Designing a minibinder against a Sphingomonas polyketide cyclase

The target was a polyketide cyclase from Sphingomonas, or possibly one domain of it. Its binding site combined a helical stretch with neighbouring strands and loops, offering several hydrophobic side chains interspersed with polar ones.

The target sequence: MASIHHDIFIAAAPDAIWRAVRAVDRLHDLLVPGFVTATEMLGGEGAPVRRVTFANGHVVDEAIVSVDDGRRRLVWTVQQFEHHNGVLTVTEAEGGARVSWTADLLPDALAGTVSPMMAQGLAIMKAHLEGAKA

The starting design, a minibinder of 73 residues: MSEEERERRAKFERMKKEMLDLARKYKETGDKEALRDAEEVFERMAEEVEKHNDMDDEFKLLEAYSIFRKIVR

Here is the predicted structure of the unmutated complex.
Amino acid sequence: MASIHHDIFIAAAPDAIWRAVRAVDRLHDLLVPGFVTATEMLGGEGAPVRRVTFANGHVVDEAIVSVDDGRRRLVWTVQQFEHHNGVLTVTEAEGGARVSWTADLLPDALAGTVSPMMAQGLAIMKAHLEGAKA
Amino acid sequence: MSEEERERRAKFERMKKEMLDLARKYKETGDKEALRDAEEVFERMAEEVEKHNDMDDEFKLLEAYSIFRKIVR
Repeated sequence: MASIHHDIFIAAAPDAIWRAVRAVDRLHDLLVPGFVTATEMLGGEGAPVRRVTFANGHVVDEAIVSVDDGRRRLVWTVQQFEHHNGVLTVTEAEGGARVSWTADLLPDALAGTVSPMMAQGLAIMKAHLEGAKA
Repeated sequence: MSEEERERRAKFERMKKEMLDLARKYKETGDKEALRDAEEVFERMAEEVEKHNDMDDEFKLLEAYSIFRKIVR
């Protein structure tokens, strides 16, 4: 199983960053505008599922596994993988927060594709949330 | 679209067809070598996609894997 880790410093209040991250139905406007163009919550029993539309028109479905406000920790899974567990945490740091994104996934062959996408997503979050601070 | 991009995408579609044909062979016959061969084709597809850092190609790779999973499960 591949395990990927990225982190980035964001010069914004940790609670402001967490409010954007935990708004799981608002990827398209609160967290990564322009990268994601629509977020739709699908009905049904079980874990909530968000349907995410990217700027290039591709769609993925992500089940929300856990939203932990006390730990500022979001866990989700992307249903198209054999296995996927995404974890995002927001921790206090001097002048802002460190945002960590870990993904554990199968098949291992997708790791080289997914890793740079995760880094790009963090960079977009940083630009957006720091721009909102200004 | 450049001639290189056209050829790259045509190659991807041929590899995808090869992988899915092997997956169907596994499902129909239980031939575990066909399953392993399909997985090896997917690994080669992933290697090709990684060379170009193109998000459309990356999502097409994930979609190809999703179809493969539906066949073999």

All structures and binding effects described here were predicted by computation, and none was measured. A script made each candidate by changing the incumbent, the best design up to that point.

In the starting model, the binder's third helix supplied most of the interface. Its Phe59 lay against target Phe54, His58, Val60 and Met117, its Leu62 against target Gln80 and Phe81, and its Tyr65 against target Glu82 and Pro107. The binder's second helix leaned on target Ala109, Leu110 and Gly112.

The first candidate combined p.Phe42Leu and p.Glu50Gln in the second helix, and was a better predicted binder. Phe42 had rested on target Ala109 and Leu110, whereas the smaller leucine only grazed Pro107 and Leu110. Gln50 stayed against target Gly112, without the glutamate's charge. Elsewhere, binder Phe59 gained target Phe35 and Asn56, and binder Leu62 exchanged target Gln80 for His58. Binder Ala46 left target Ala109, and binder Asp56 lost its hydrogen bond to target His58. The third helix may have settled more favorably, though neither change could be credited alone. Both were carried forward.

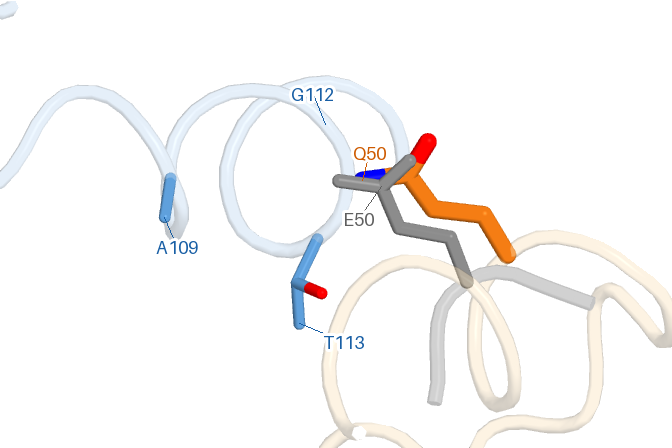
The p.Glu50Gln change near target Ala109, Gly112 and Thr113, with the old side chain in gray, the new one in orange and target residues in blue. Each close-up shows one of several predicted models, with close polar atoms joined by dashes; the text counts only contacts that most of the models share.

Next came p.Asp56Leu with p.Arg69Tyr, at opposite ends of the third helix, giving a far poorer predicted binder. In the incumbent, Asp56 had brushed target Asn56 and Arg69 had lain against target Glu82. The candidate could not be placed reliably on the target, so its contacts were unknown. Removing a positive charge beside a glutamate may have hurt, as may putting leucine by a polar loop, but the two effects could not be separated.

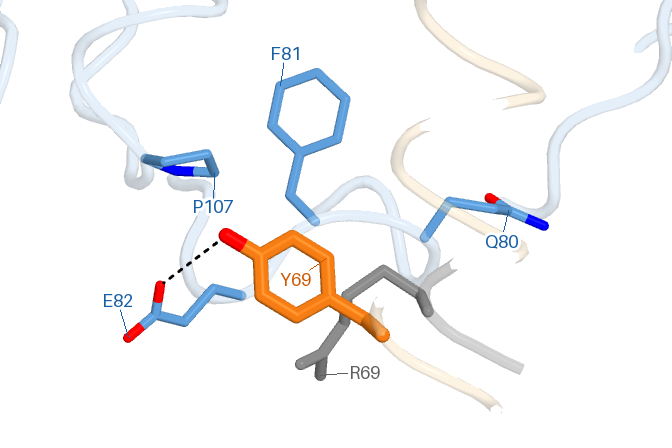
The p.Arg69Tyr change, with target Gln80, Phe81, Glu82 and Pro107.

With p.Leu62Met, in the middle of the third helix, predicted binding was about the same. Methionine met the same target residues as leucine had: His58, Phe81, Leu110, Thr113 and Met117. This largely hydrophobic patch apparently accepted a flexible side chain of similar size without rewarding it. Leu62 stayed.

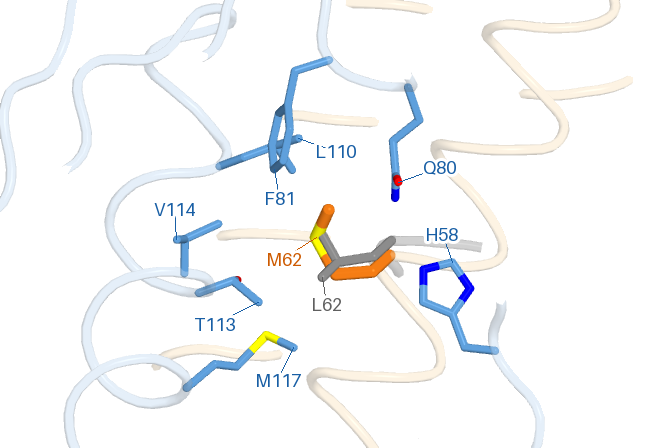
The p.Leu62Met change among target residues including His58, Phe81, Leu110, Thr113 and Met117.

One position along, p.Glu63Gln gave a comparable predicted binder. The glutamate had only skimmed target His58, while the neutral amide sat more fully against it, and binder Glu43 picked up target Ala109. The negative charge at position 63 seemed dispensable, but the closer contact brought no clear advantage, and the incumbent remained.

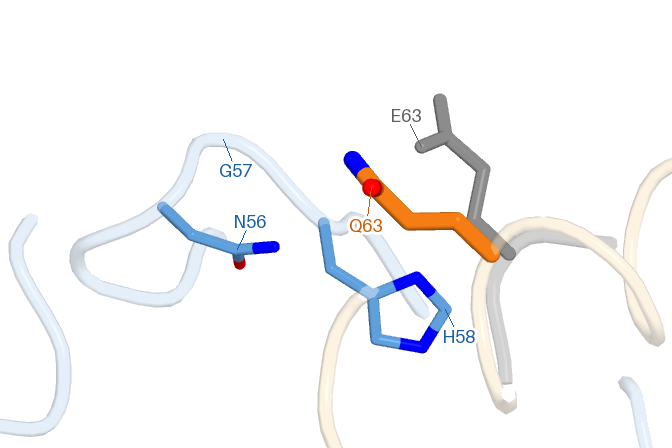
The p.Glu63Gln change beside target Asn56, Gly57 and His58.

The candidate carrying p.Phe59Asn, also in the third helix, was a much poorer predicted binder. The phenyl ring had reached target Phe35, Phe54, Asn56, His58 and Met117. Asparagine kept only Asn56, to which it made a hydrogen bond, and binder Met55 lost touch with target Gln120. A small polar amide presumably could not replace a ring that covered aromatic and methionine side chains, even with a new hydrogen bond. The change was discarded.

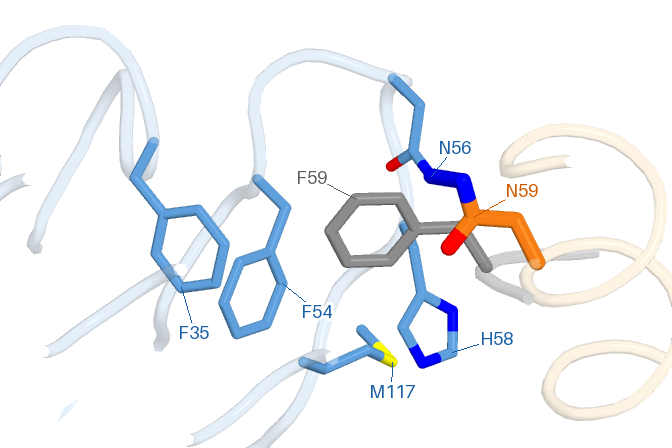
The p.Phe59Asn change, with target Phe35, Phe54, Asn56, His58 and Met117.

Pairing p.Glu58Asp with p.Leu62Tyr in the same helix produced a far poorer predicted binder. Binder Glu58 had rested on target Thr113 and Met117, both of which also bordered binder Leu62. No dependable bound arrangement emerged for the candidate. Tyrosine may have been too bulky and rigid for a space that took leucine or methionine, and aspartate offered less reach and less helical preference than glutamate. Either could have been responsible, and neither was kept.

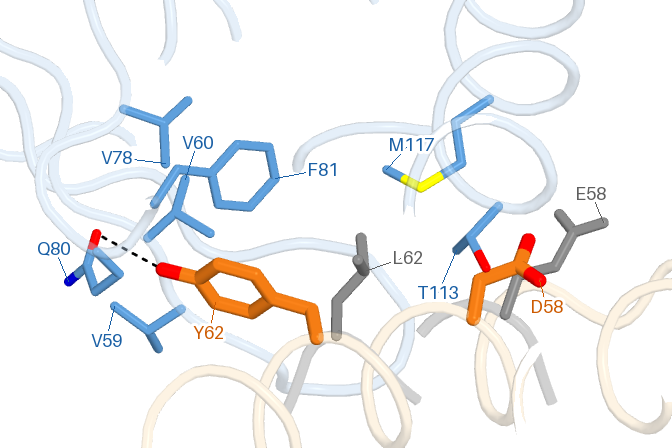
The p.Leu62Tyr and p.Glu58Asp changes, with target residues including Val60, Gln80, Phe81, Thr113 and Met117.

Further along the third helix, p.Ser66Gln left predicted binding essentially unchanged. Serine had made only glancing contact with target His58 and Gln80. The longer glutamine lay against both and hydrogen-bonded to the backbone of target Val59, while binder Arg69 gained target Phe81. However, binder Phe59 lost target Phe35 and binder Leu62 lost target His58. The gains and losses may have cancelled, and serine was retained.

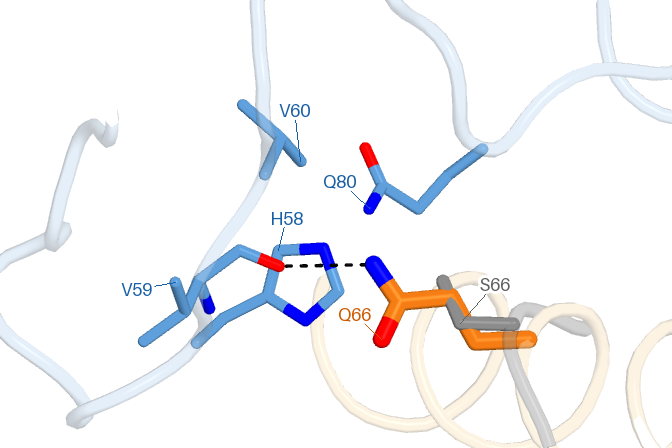
The p.Ser66Gln change near target His58, Val59, Val60 and Gln80.

A charge reversal in the second helix, p.Lys32Glu, made neither a better nor a poorer predicted binder. Neither side chain had any lasting contact with the target, which probably explained the indifference. The incumbent stood.

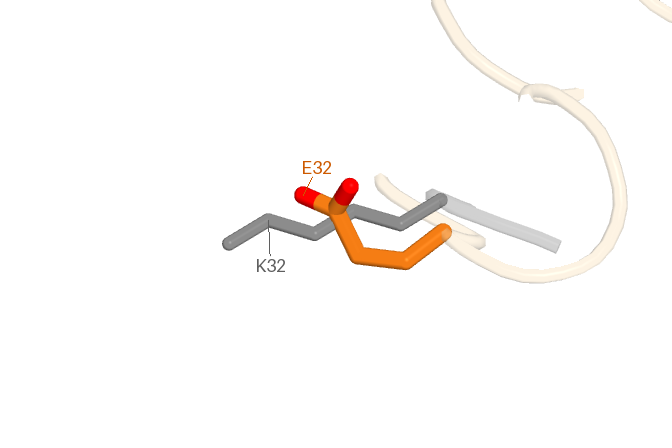
The p.Lys32Glu change, with no target residue near enough to draw.

A charge reversal in the third helix, p.Glu58Arg, made a far better predicted binder. Glutamate had lain against target Thr113 and Met117, and arginine kept both while extending to Pro116. Arginine has a long aliphatic stem that can cover nonpolar surface while its charged tip stays in water, which plausibly suited this face of the target helix. The different charge may also have helped, although no salt bridge appeared. Because the change came alone, the gain belonged to it, and Arg58 joined Leu42 and Gln50 in the new incumbent.

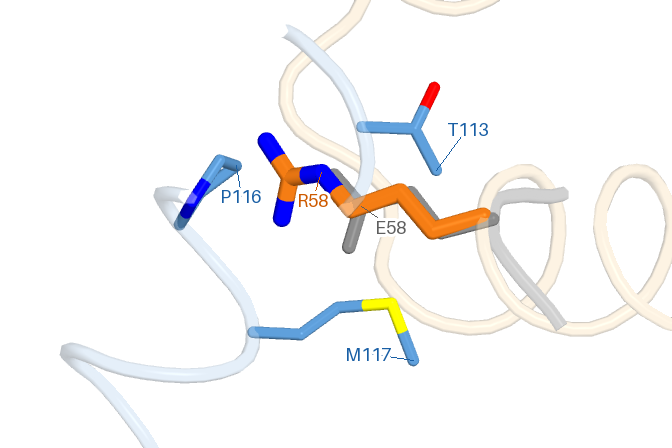
The p.Glu58Arg change beside target Thr113, Pro116 and Met117.

Against that incumbent, the p.Ser66Ala candidate was an equivalent predicted binder. Serine had lightly touched target His58 and Gln80, and alanine brushed only Gln80. Together with the earlier glutamine, this suggested that the serine hydroxyl contributed little and that the position tolerated different sizes. Alanine was not adopted.

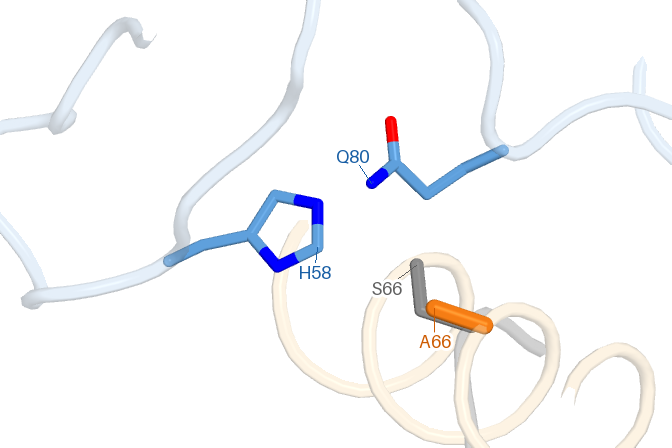
The p.Ser66Ala change, with target His58 and Gln80.

Combining the reversion p.Leu42Phe with p.Phe59Tyr kept predicted binding about level. Phe42 again rested on target Ala109 and Leu110, where leucine had made only faint contacts. Tyr59 held target Phe54, Asn56, His58 and Met117, but not Phe35. Binder Gln50 gained hydrogen bonds to target Thr113 and the backbone of Ala109, while binder Leu62 lost target Thr113 and binder Tyr65 lost its bond to the backbone of target Glu82.

Another aromatic ring thus seemed acceptable at position 59, at least in this pairing. The result also cautioned against attributing the first candidate's gain to Leu42. Neither change went forward.

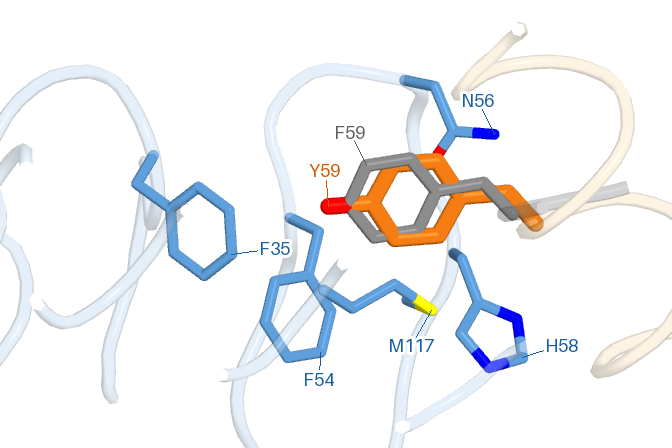
The p.Phe59Tyr change among target Phe35, Phe54, Asn56, His58 and Met117.

In the second helix, p.Glu43Val yielded a similar predicted binder. Valine, like glutamate, only just reached target Ala109, and binder Gln50 gained a hydrogen bond to that residue's backbone. A hydrophobic side chain probably had too little to cover at this margin, and Glu43 stayed.

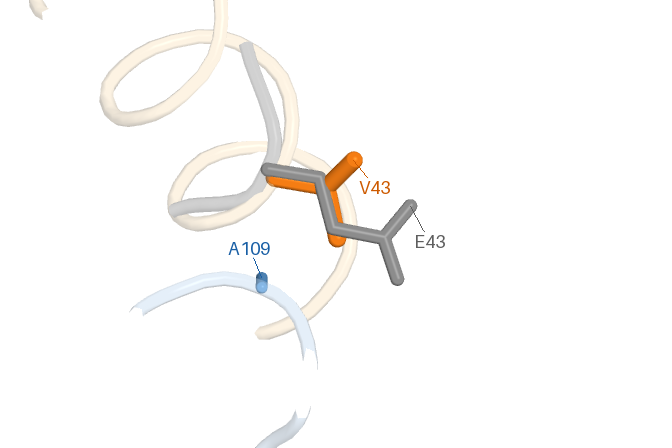
The p.Glu43Val change next to target Ala109.

A turn earlier in that helix, p.Glu39Lys made no appreciable difference to predicted binding. Neither glutamate nor lysine engaged the target consistently. As at position 32, charge away from the interface appeared to matter little, and the change was left behind.

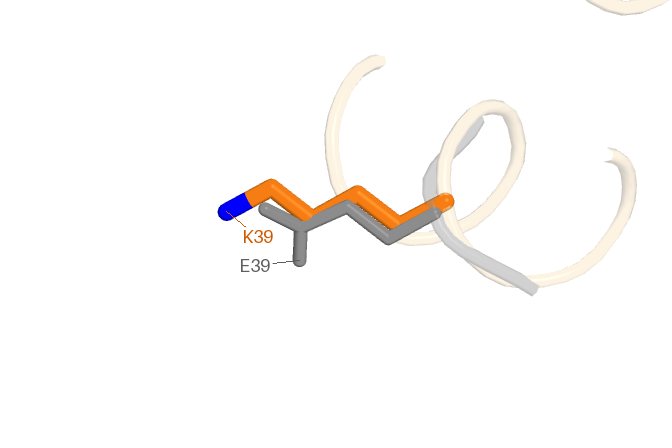
The p.Glu39Lys change, with no target residue within drawing distance.

The next candidate joined p.Leu42Ile to p.Phe59Asn and was a poorer predicted binder. Isoleucine kept a faint contact with target Leu110 but lost leucine's with Pro107. Asn59 touched target Asn56 and His58, giving up the ring's contacts with Phe35, Phe54 and Met117. Binder Leu62 also lost target Leu110, and binder Tyr65 its bond to the backbone of target Glu82. Since asparagine alone had been damaging earlier, it was the likelier cause. Both changes were dropped.

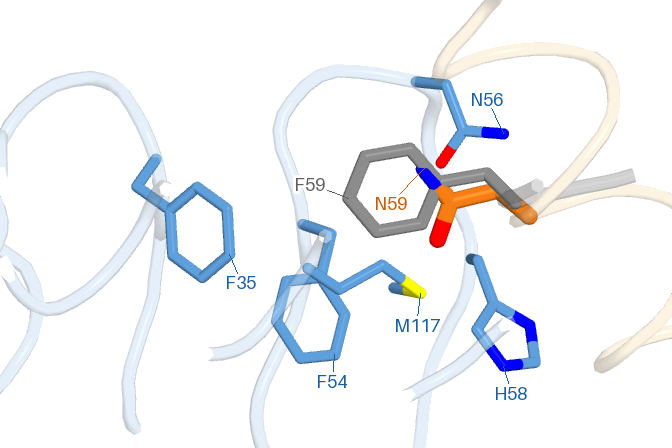
The p.Phe59Asn change in this candidate, with target Phe35, Phe54, Asn56, His58 and Met117.

Together, p.Phe59Ile and p.Glu63Asn gave a poorer predicted binder. Isoleucine retained target Asn56, His58 and Met117 but missed Phe35 and Phe54. Asn63 kept the glutamate's contact with target His58 and added a hydrogen bond, while binder Leu62 lost target Leu110. Neither change was isolated, but the lost aromatic contacts suggested that position 59 needed a ring's reach and flat face as well as hydrophobicity. The incumbent was kept.

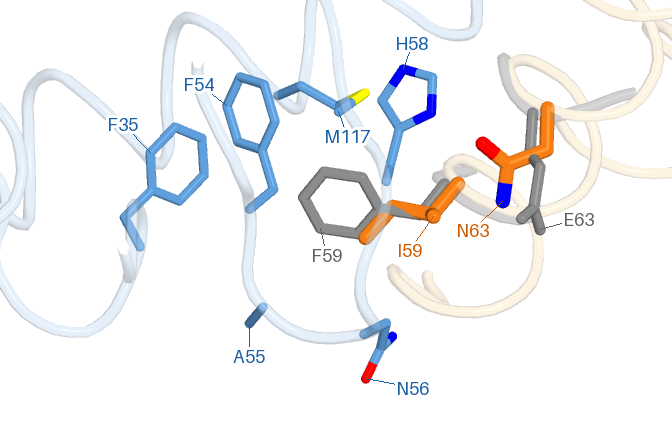
The p.Phe59Ile and p.Glu63Asn changes, with target Phe35, Phe54, Ala55, Asn56, His58 and Met117.

With p.Tyr65Met, in the later part of the third helix, the design became a much poorer predicted binder. Tyrosine had lain against target Phe81, Pro107 and Leu110 and hydrogen-bonded to the backbone of Glu82. The methionine version had no trustworthy placement on the target. Methionine lacks both the ring and the hydroxyl, so it probably removed an anchor, though which feature mattered more was unresolved. Tyr65 remained.

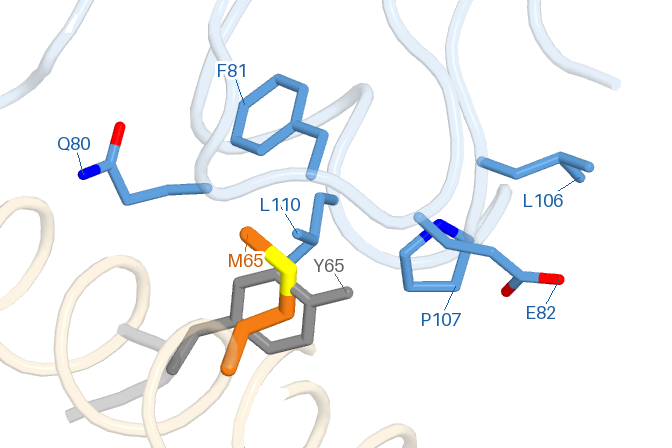
The p.Tyr65Met change near target residues including Phe81, Glu82, Pro107 and Leu110.

The p.Glu63Ser candidate was on a par with the incumbent as a predicted binder. Where glutamate had rested against target His58, the shorter serine formed a hydrogen bond to it. This histidine seemed to accept various polar neighbours, and the change was not taken up.

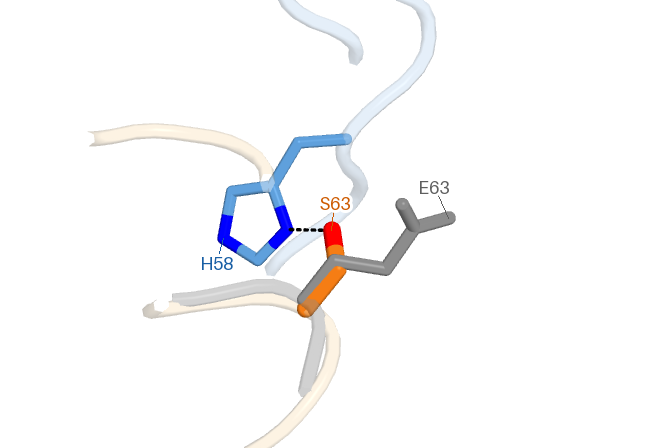
The p.Glu63Ser change beside target His58.

The conservative change p.Lys60Arg, in the third helix, left predicted binding much as it was. Neither residue held a stable contact with the target, presumably because the position faced away from it. Binder Leu62 lost target Leu110 at no evident cost, and lysine stayed.

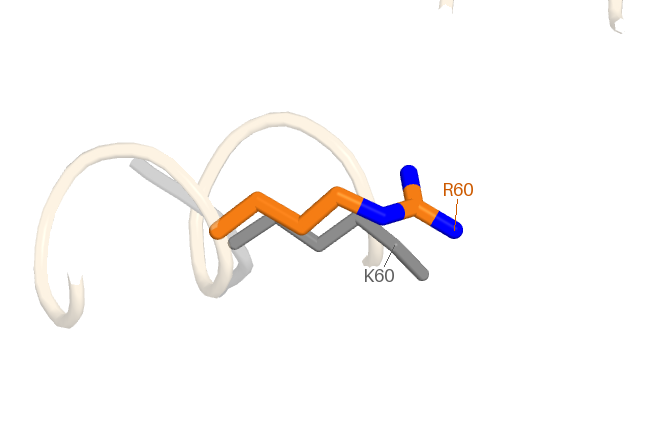
The p.Lys60Arg change, with no target residue close enough to show.

The best design overall carried p.Phe42Leu, p.Glu50Gln and p.Glu58Arg. It was a far better predicted binder than the starting design, and its interface was modelled with confidence.

Its sequence: MSEEERERRAKFERMKKEMLDLARKYKETGDKEALRDAEEVLERMAEEVQKHNDMDDRFKLLEAYSIFRKIVR

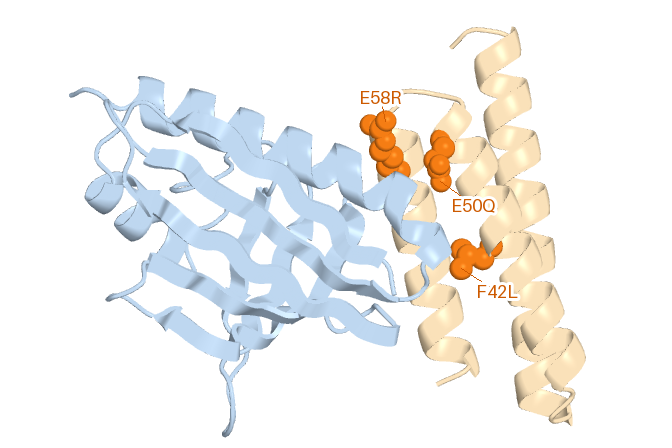
The whole final complex, with the target in pale blue, the binder in pale orange and side chains that differ from the start as orange spheres.

For this target, the predictions favored an interface carried by binder positions 58, 59, 62 and 65, along one face of the third helix. They preferred arginine at 58, stretched over target Thr113, Pro116 and Met117, and an aromatic ring at 59, facing target Phe35, Phe54 and Met117. Position 62 suited leucine or methionine, between target Phe81 and the target helix. Position 65 suited tyrosine, against target Phe81, Pro107 and Leu110 and within bonding reach of the Glu82 backbone.

Around these, binder Met55, Leu61 and Arg69 made supporting contacts that were never tested individually, and Leu42 and Gln50 were favored as a pair. Binder positions 63 and 66 were tolerant, while changes at 32, 39, 43 and 60 offered no clear gain. The predictions argued against giving up the ring at 59 or the tyrosine at 65 and, less certainly because the changes came in pairs, against Tyr62 with Asp58 or Leu56 with Tyr69. They favored keeping the target's hydrophobic surface covered over adding hydrogen bonds around its edge.